# Side-chain replacements in a minibinder against a DapH/DapD/GlmU-related protein

The target was a DapH/DapD/GlmU-related protein from Arcobacteraceae.

Target sequence: MFRGYSLYSFITLIKDLFLTKILYPKCRIIRFPFYTRNEKQIIFGKNFTTGRGNRIDAFSFKTNERVIIFGDNCQINDYCHIAGAEKIKLGNNVLIASKVYITDHDHGDTSLDSLKMNPINRPIVSKPVMIEDDVWIGEGAMILKGVTIGKNSIVAAGAVVTKNIPPFSIVGGVPAKIIRTYSNE

Starting binder sequence: HSSGDEQKMKAFIFLILLAIFIMSMEELVEQYKWIKADDYLDTDEEKKKKAEEKMDAAAKLFKKIMVDATGADPDDVHNLLEGIKNKFKKFLN

Modelled complex:
């Protein structure tokens, strides 16, 4: 019974494995559909794993820049959007749940001068994002420009991270606040 | 009698692999449409060429796997997969 019910899922897995070996041979498995823009500016680490429906967009006009960099053994789940204009760097062993948004840019600040401009005409403002090793990012979280998330930290589901997070910390909420930070004592 | 059961299994495997190949072609067309719309680092010609290269690589891999798994005639498998691939390549224009 379960074999019959999951036949489509099995066929889909095999299709994804074949396409991964052809298109992304250093990755463990890319589950399609998988959407990239300016893929030359994206580095996928070894054993990179994705769920379906992910979108990874690099937007630097400096054609040789590596804008979005994944370390080894990173996993992202379904329907995430990672959009880099300058630099988004993930360390090793980062786990990203479904529906996560990560960006290093927006259309200007919240000043009155910026608000007087039509949004599409506002210049892009970027600040690098760093997600260090062994971070876990919960479902539906948002990581905004200029944020560094220290190693071994947890971002709770639905959190909106606007400020740096120390290592070994748990954060949550909108805007995210530190729930707990551990010291290695 | 085991020859008849083996032939039925090989036919089933062949059909599964063919379905997977067709799904792969559909996925490559979907990826191409996404890239064509919004990727600005490559020319339209470069985007089309990359999509065609991916389709060619898939056809080569699937030919080998289908022949090895089922014993089907390599020329027949080649012609079938090329025919299917060429129909999907029309969506790149």

All structures and effects on binding described here were computed, so they are presumably sensible estimates, but none was measured.

## Step 1: Ser24→Arg

Ser24→Arg was predicted to be strongly unfavorable for binding. In the binder's first helix, the small serine had rested against target Leu19. Arginine reached target Leu23 instead, and the binder shifted, pulling its Ile20 and Met23 away from target Ile11. This hydrophobic surface probably could not accommodate a long, charged side chain. The starting design remained the parent sequence, the best so far and the basis for the next variant.

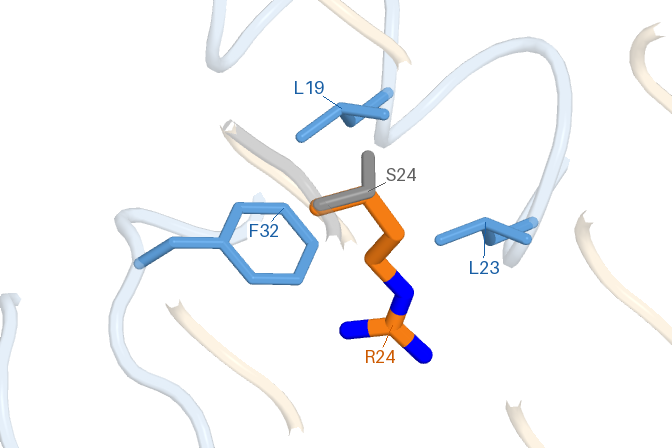
Ser24→Arg near target Leu19, Leu23 and Phe32, with the old binder laid onto the new pose, the old side chain gray, the new one orange and target residues blue. The close-ups each come from a single predicted structure, whose polar contacts are dashed; the description keeps to bonds found in a majority of the models.

## Step 2: Ile20→Val + Glu30→Trp

In predicted binding, the Ile20→Val + Glu30→Trp variant was improved. Both positions lay in helix 1. Valine, one carbon smaller, kept isoleucine's contacts with target Ile14, Lys15 and Phe18 but lost Ile11. Binder Glu30 had hydrogen-bonded to target Tyr35, whereas tryptophan found no steady partner, and binder Ile35 now met that tyrosine. The contacts did not clearly explain the gain, and neither replacement could be credited alone. Both entered the parent sequence.

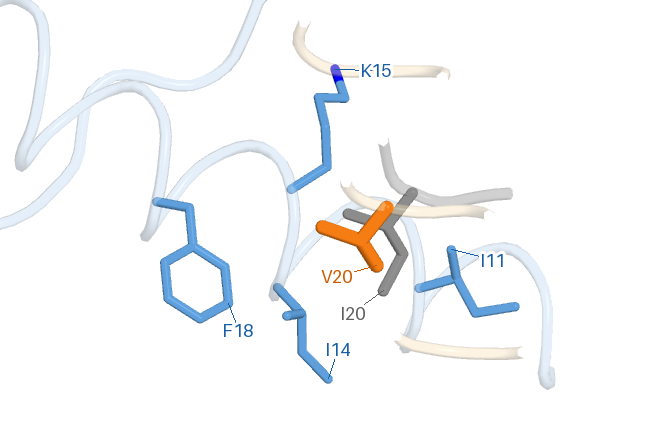
Ile20→Val among target Ile11, Ile14, Lys15 and Phe18.

## Step 3: Leu41→His

Leu41→His sharply lowered the computed affinity. In the binder loop after helix 1, leucine had lain against target Asn38, Gln41 and Thr63. Histidine added hydrogen bonds to target Gln41, Thr63 and the Ser60 backbone, while binder Tyr40 lost one to target Asn38. The new bonds may not have repaid the cost of stripping water from polar groups. The parent sequence kept leucine.

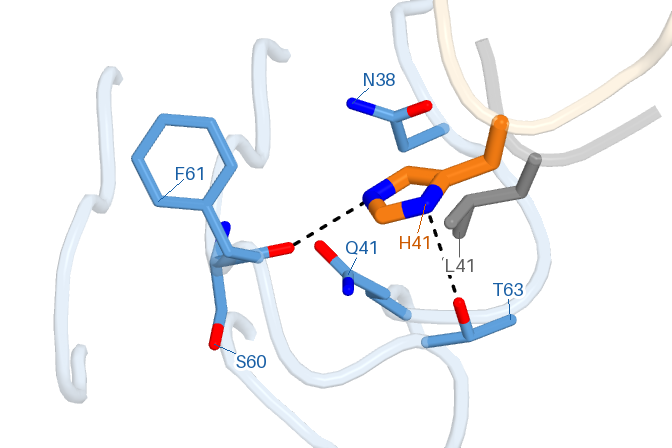
Leu41→His with target Asn38, Gln41, Ser60, Phe61 and Thr63.

## Step 4: Glu27→Phe

Glu27→Phe was modelled as highly unfavorable for binding. Glutamate in helix 1 had leaned on target Leu19 and Phe32, which might seem good partners for an aromatic ring. Yet the variant could not be placed reliably on the target, leaving no new contacts to interpret. Perhaps this site needed a more flexible, polar side chain. The replacement was dropped.

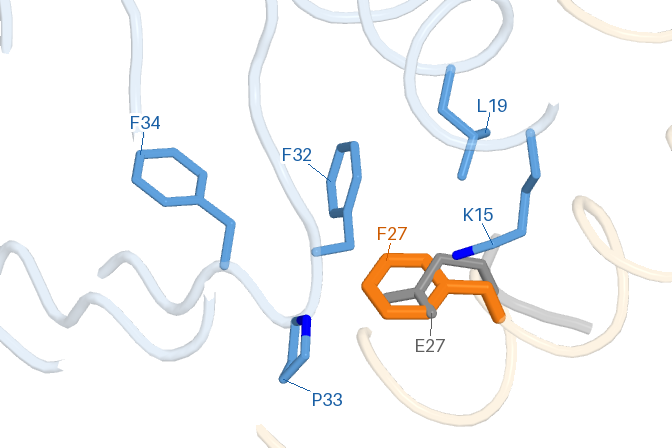
Glu27→Phe beside target Lys15, Leu19, Phe32, Pro33 and Phe34.

## Step 5: Glu27→Pro + Asp38→Ser

Binding of the Glu27→Pro + Asp38→Ser variant was predicted to be severely impaired. No dependable bound arrangement emerged. Proline lacks a backbone amide hydrogen and may have distorted helix 1 beside target Leu19 and Phe32, while serine could not reproduce the salt bridge from binder Asp38 to target Arg37. Either could have contributed, and neither was kept.

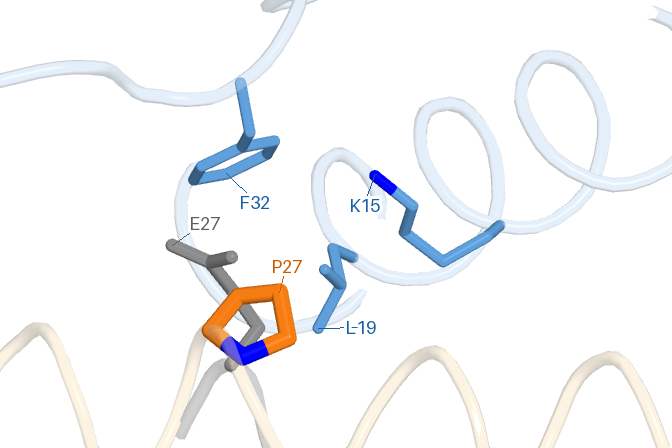
Glu27→Pro near target Lys15, Leu19 and Phe32.

## Step 6: Gln31→Lys + Ala57→Gly

Together, Gln31→Lys + Ala57→Gly lowered the expected affinity. Glutamine in helix 1 had touched target Phe32 and hydrogen-bonded to the Phe34 backbone. Lysine instead met target Leu23, hydrogen-bonded to Tyr24 and Thr36, and formed a salt bridge with Glu39. Binder Ala57 had only grazed target Ile22, but glycine may have loosened helix 2, whose Ile65 lost contact with target Phe18. The two effects could not be separated, and the parent sequence stood.

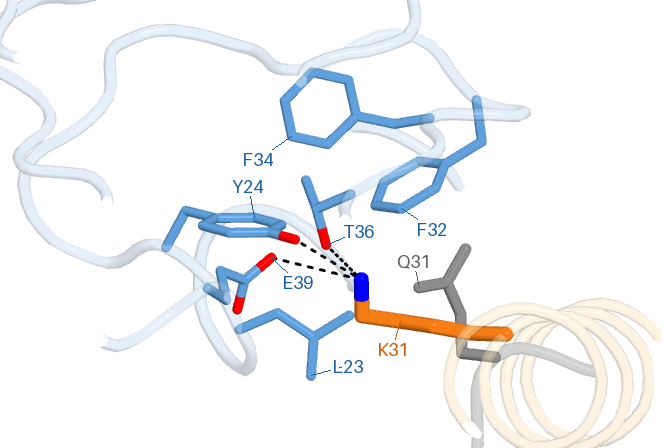
Gln31→Lys with target Leu23, Tyr24, Phe32, Phe34, Thr36 and Glu39.

## Step 7: Leu28→Lys

Leu28→Lys was very unfavorable for predicted binding. Leucine in helix 1 had nestled against target Leu19 and Leu23, and with lysine the binder found no convincing position. Burying a charge between two leucines was the likely penalty. Leucine stayed.

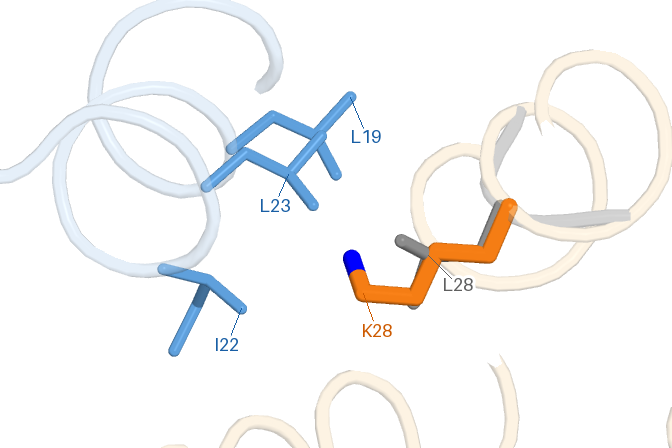
Leu28→Lys near target Leu19, Ile22 and Leu23, with the variant laid onto the earlier design's pose.

## Step 8: Gln31→Arg

In modelled binding, the Gln31→Arg variant was improved. Arginine exchanged glutamine's contacts at target Phe32 and Phe34 for contact with Leu23 and a salt bridge to Glu39. Binder Glu27 also paired with target Lys15, and binder Trp34 met target Tyr35. Lysine had reached Leu23 and Glu39 too, so either arginine's broader charged group suited the site better or the accompanying glycine had masked a benefit in step 6. Arg31 joined the parent sequence.

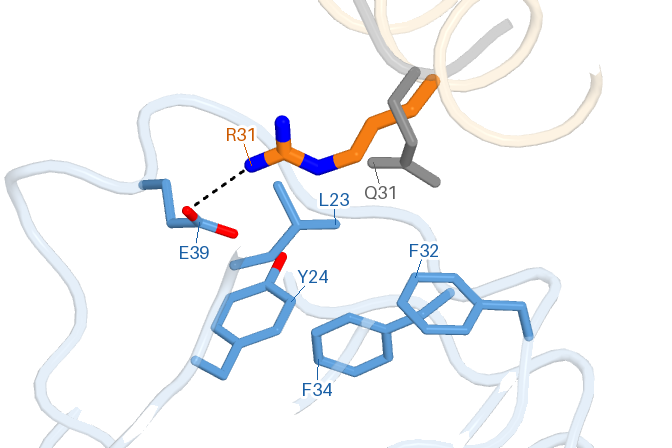
Gln31→Arg among target Leu23, Tyr24, Phe32, Phe34 and Glu39.

## Step 9: Trp34→Val + Leu41→Trp

Trp34→Val + Leu41→Trp reduced the predicted affinity. In helix 1, Trp34 had lain against target Tyr35 and hydrogen-bonded to the Thr36 backbone, and valine did neither. In the binder loop, Trp41 retained target Thr63 but lost leucine's side-chain contacts with Asn38 and Gln41. Valine was plausibly too short, or tryptophan too bulky, or both. The pair was set aside.

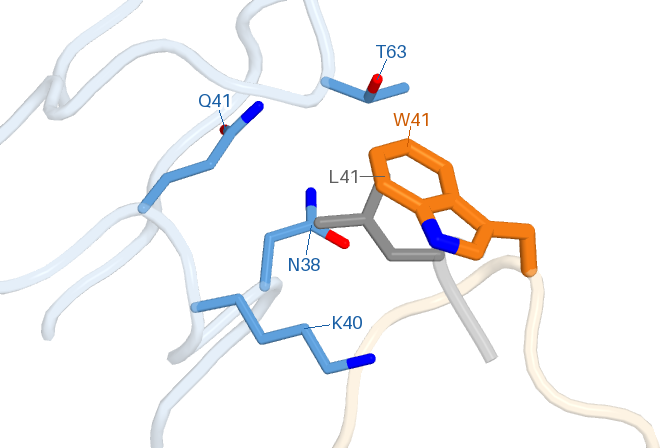
Leu41→Trp beside target Asn38, Lys40, Gln41 and Thr63.

## Step 10: Glu27→Arg + Lys50→Gln

Glu27→Arg + Lys50→Gln was computed to be roughly neutral for binding. Arginine turned the salt bridge with target Lys15 into a meeting of like charges, but kept Leu19 and Phe32 and added Pro33. In helix 2, glutamine removed a positive charge near target Lys40. The effects may have cancelled, or the salt bridge may have mattered less than having a long side chain with a polar tip. The parent sequence was retained.

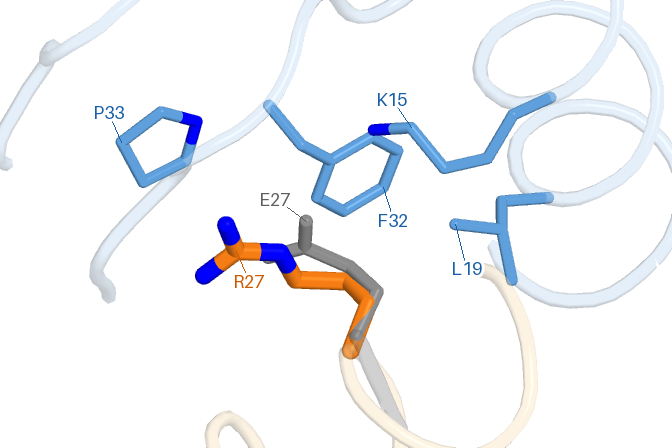
Glu27→Arg with target Lys15, Leu19, Phe32 and Pro33.

## Step 11: Glu27→Leu + Arg31→Pro + Asp39→Ser + Lys50→Leu

Expected binding of the Glu27→Leu + Arg31→Pro + Asp39→Ser + Lys50→Leu variant was greatly impaired. No trustworthy complex was obtained. The replacements removed the salt-bridge partners of target Lys15 and Glu39, altered a loop residue that had touched target Arg37 and Asn38, and took a like charge away from target Lys40. Proline within helix 1 was a reasonable suspect, but its effect was not isolated. None was carried forward.

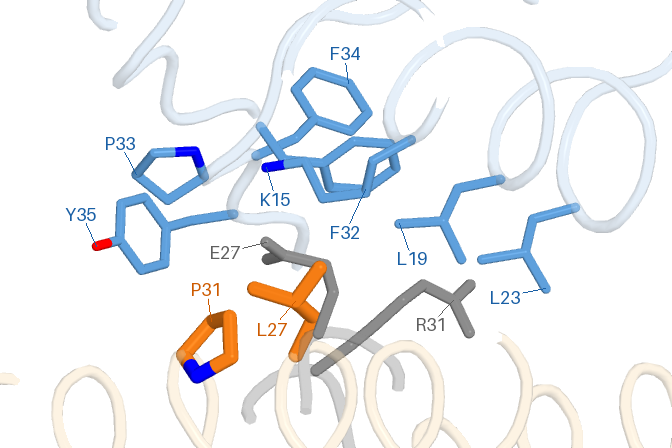
Glu27→Leu + Arg31→Pro near target Lys15, Leu19, Leu23, Phe32 and Tyr35.

## Step 12: Ser24→Arg

On the updated parent sequence, Ser24→Arg again lowered the predicted affinity steeply. Serine had still sat against target Leu19, and this time the arginine variant had no well-defined placement. The same outcome in two backgrounds strengthened the inference that this position needed a small side chain. Serine remained.

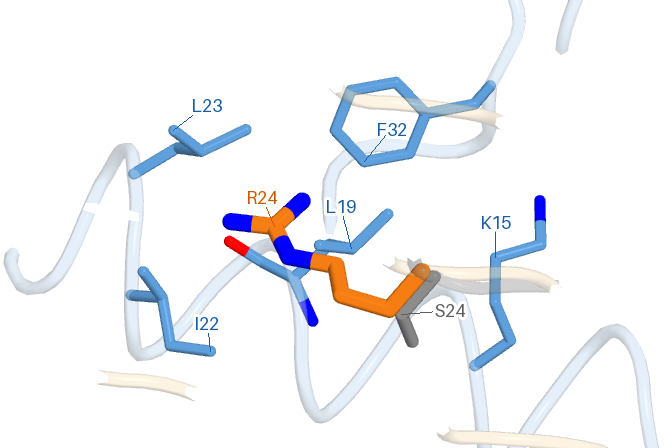
Ser24→Arg near target Lys15, Leu19, Ile22, Leu23 and Phe32, with the variant laid onto the earlier design's pose.

## Step 13: Gln7→Glu

Gln7→Glu was essentially neutral for modelled binding. Neither side chain, early in helix 1, made lasting contact with the target, which probably explained why the added charge mattered little. It was not adopted.

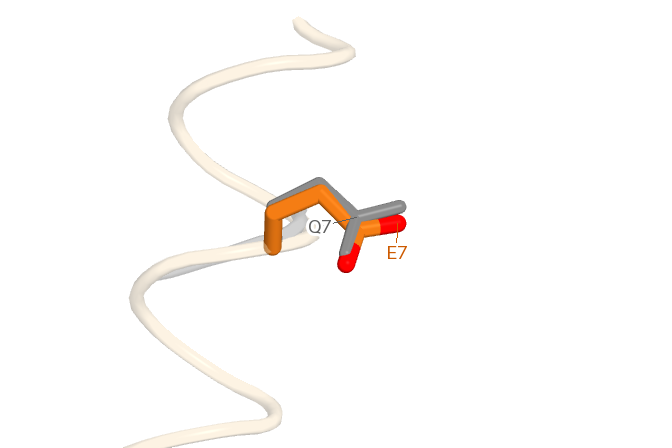
Gln7→Glu, with no target residue close enough to be drawn.

## Step 14: Trp34→Tyr

In predicted binding, the Trp34→Tyr variant was about unchanged. Tyrosine lost the hydrogen bond to the target Thr36 backbone but rested against both Tyr35 and Thr36. Since valine had made no steady contact here, a large aromatic ring seemed more useful than that particular bond. The parent sequence kept tryptophan.

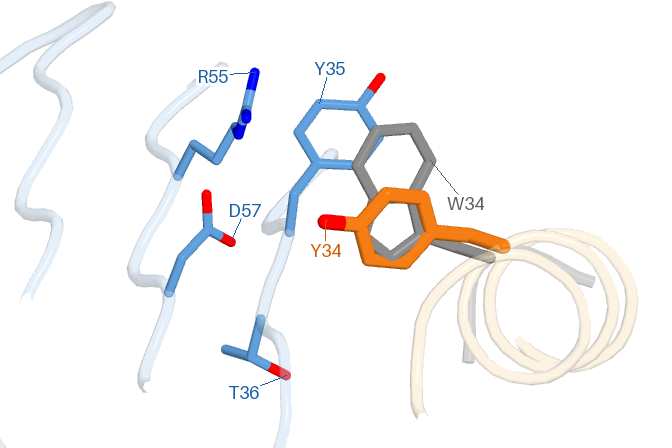
Trp34→Tyr beside target Tyr35, Thr36, Arg55 and Asp57.

## Step 15: Met23→Tyr

Met23→Tyr left the computed affinity about the same. Methionine in helix 1 had touched target Ile11 and Lys15. Tyrosine kept target Lys15, traded Ile11 for Thr12 and hydrogen-bonded to Tyr8, apparently an even exchange. Methionine was retained.

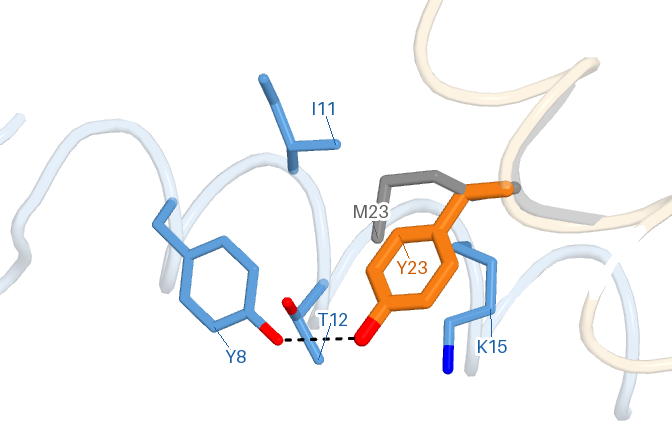
Met23→Tyr with target Tyr8, Ile11, Thr12 and Lys15.

## Step 16: Val20→Gln

Val20→Gln was predicted to be strongly unfavorable for binding. In this parent sequence, valine had fitted among target Ile11, Ile14, Lys15 and Phe18. Glutamine hydrogen-bonded to the target Lys15 backbone, but both it and binder Ile16 lost target Ile11. A polar amide probably suited this hydrophobic patch poorly, and valine stayed.

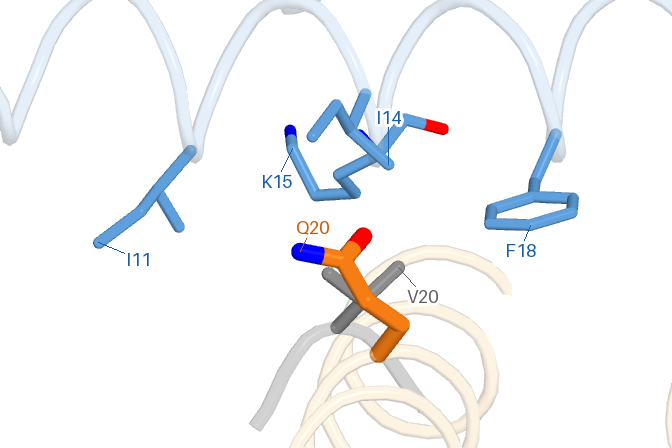
Val20→Gln among target Ile11, Ile14, Lys15 and Phe18.

## Step 17: Asp38→Asn

Modelled binding of the Asp38→Asn variant was improved. At the end of helix 1, aspartate had by now only leaned against target Arg37, without its earlier salt bridge. Asparagine formed a hydrogen bond to that arginine, and its neutral amide may also have been easier to bury. This replacement entered the parent sequence.

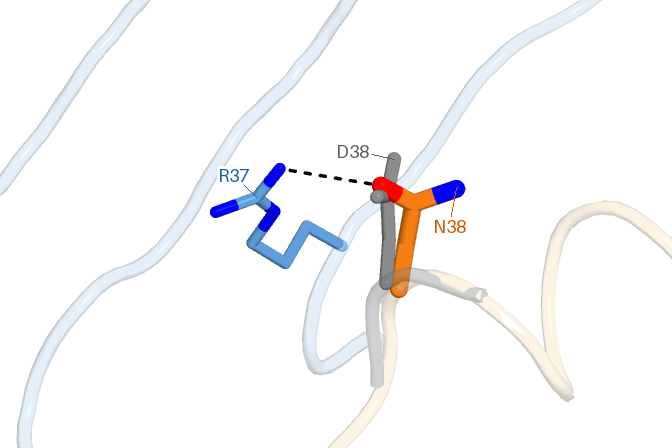
Asp38→Asn beside target Arg37.

## Step 18: Trp30→Glu + Tyr40→Asp + Leu61→Ser + Phe91→Leu

Trp30→Glu + Tyr40→Asp + Leu61→Ser + Phe91→Leu raised the predicted affinity. In the binder loop, Asp40 gave up tyrosine's contacts with target Phe59 and Phe61, kept the hydrogen bonds to target Asn38 and added one to Ser60. In helix 2, Ser61 still touched target Phe18 but no longer Ile22. Binder positions 30 and 91, the latter in helix 3, had no steady target partner before or after. The new hydrogen bond may have helped, but no single replacement could be credited. All four were kept.

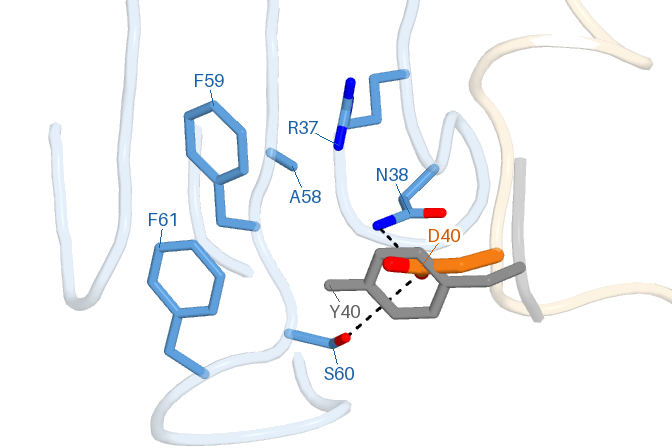
Tyr40→Asp with target Arg37, Asn38, Phe59, Ser60 and Phe61.

## What the predictions favored

The best design overall came from step 18: HSSGDEQKMKAFIFLILLAVFIMSMEELVERYKWIKANDDLDTDEEKKKKAEEKMDAAAKSFKKIMVDATGADPDDVHNLLEGIKNKFKKLLN

Its predicted binding was far better than that of the start, and its interface was modelled with confidence. It carried Ile20→Val + Gln31→Arg + Asp38→Asn + Tyr40→Asp + Leu61→Ser + Phe91→Leu, with position 30 back at glutamate.

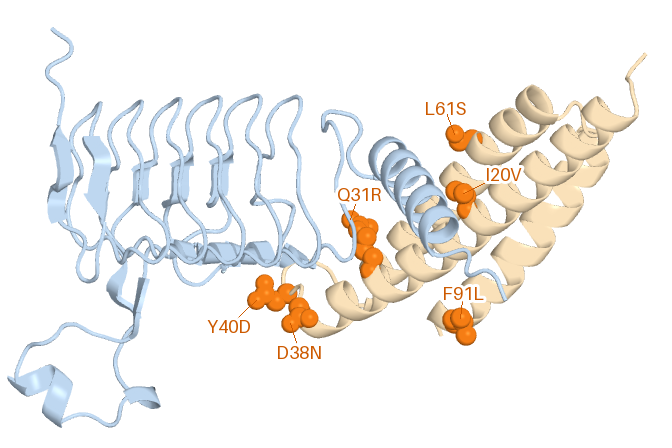
The whole final complex, with the target pale blue, the binder pale orange and side chains that differ from the start as orange spheres.

The predictions favored close cover of the target's hydrophobic helical surface, from Ile11 to Leu23. On the binder, this meant aliphatic residues at 20 and 28 and a small one at 24, supported by Ile16 and by Ala58, Phe62 and Ile65 around target Phe18. Binder position 23 accepted methionine or tyrosine.

Around that core, they favored a long, polar-tipped side chain at binder position 27, arginine at 31 facing target Glu39, an aromatic ring at 34 against target Tyr35, and asparagine at 38 for target Arg37. The best binder loop hydrogen-bonded to target Asn38 and Ser60 through position 40 and kept leucine at 41.

They disfavored glutamine at binder position 20, arginine at 24, phenylalanine at 27, lysine at 28 and histidine at 41, along with combinations that put proline or glycine into the interface helices. Extra hydrogen bonds did not ensure better predicted binding when they came at the expense of a well-placed hydrophobic side chain.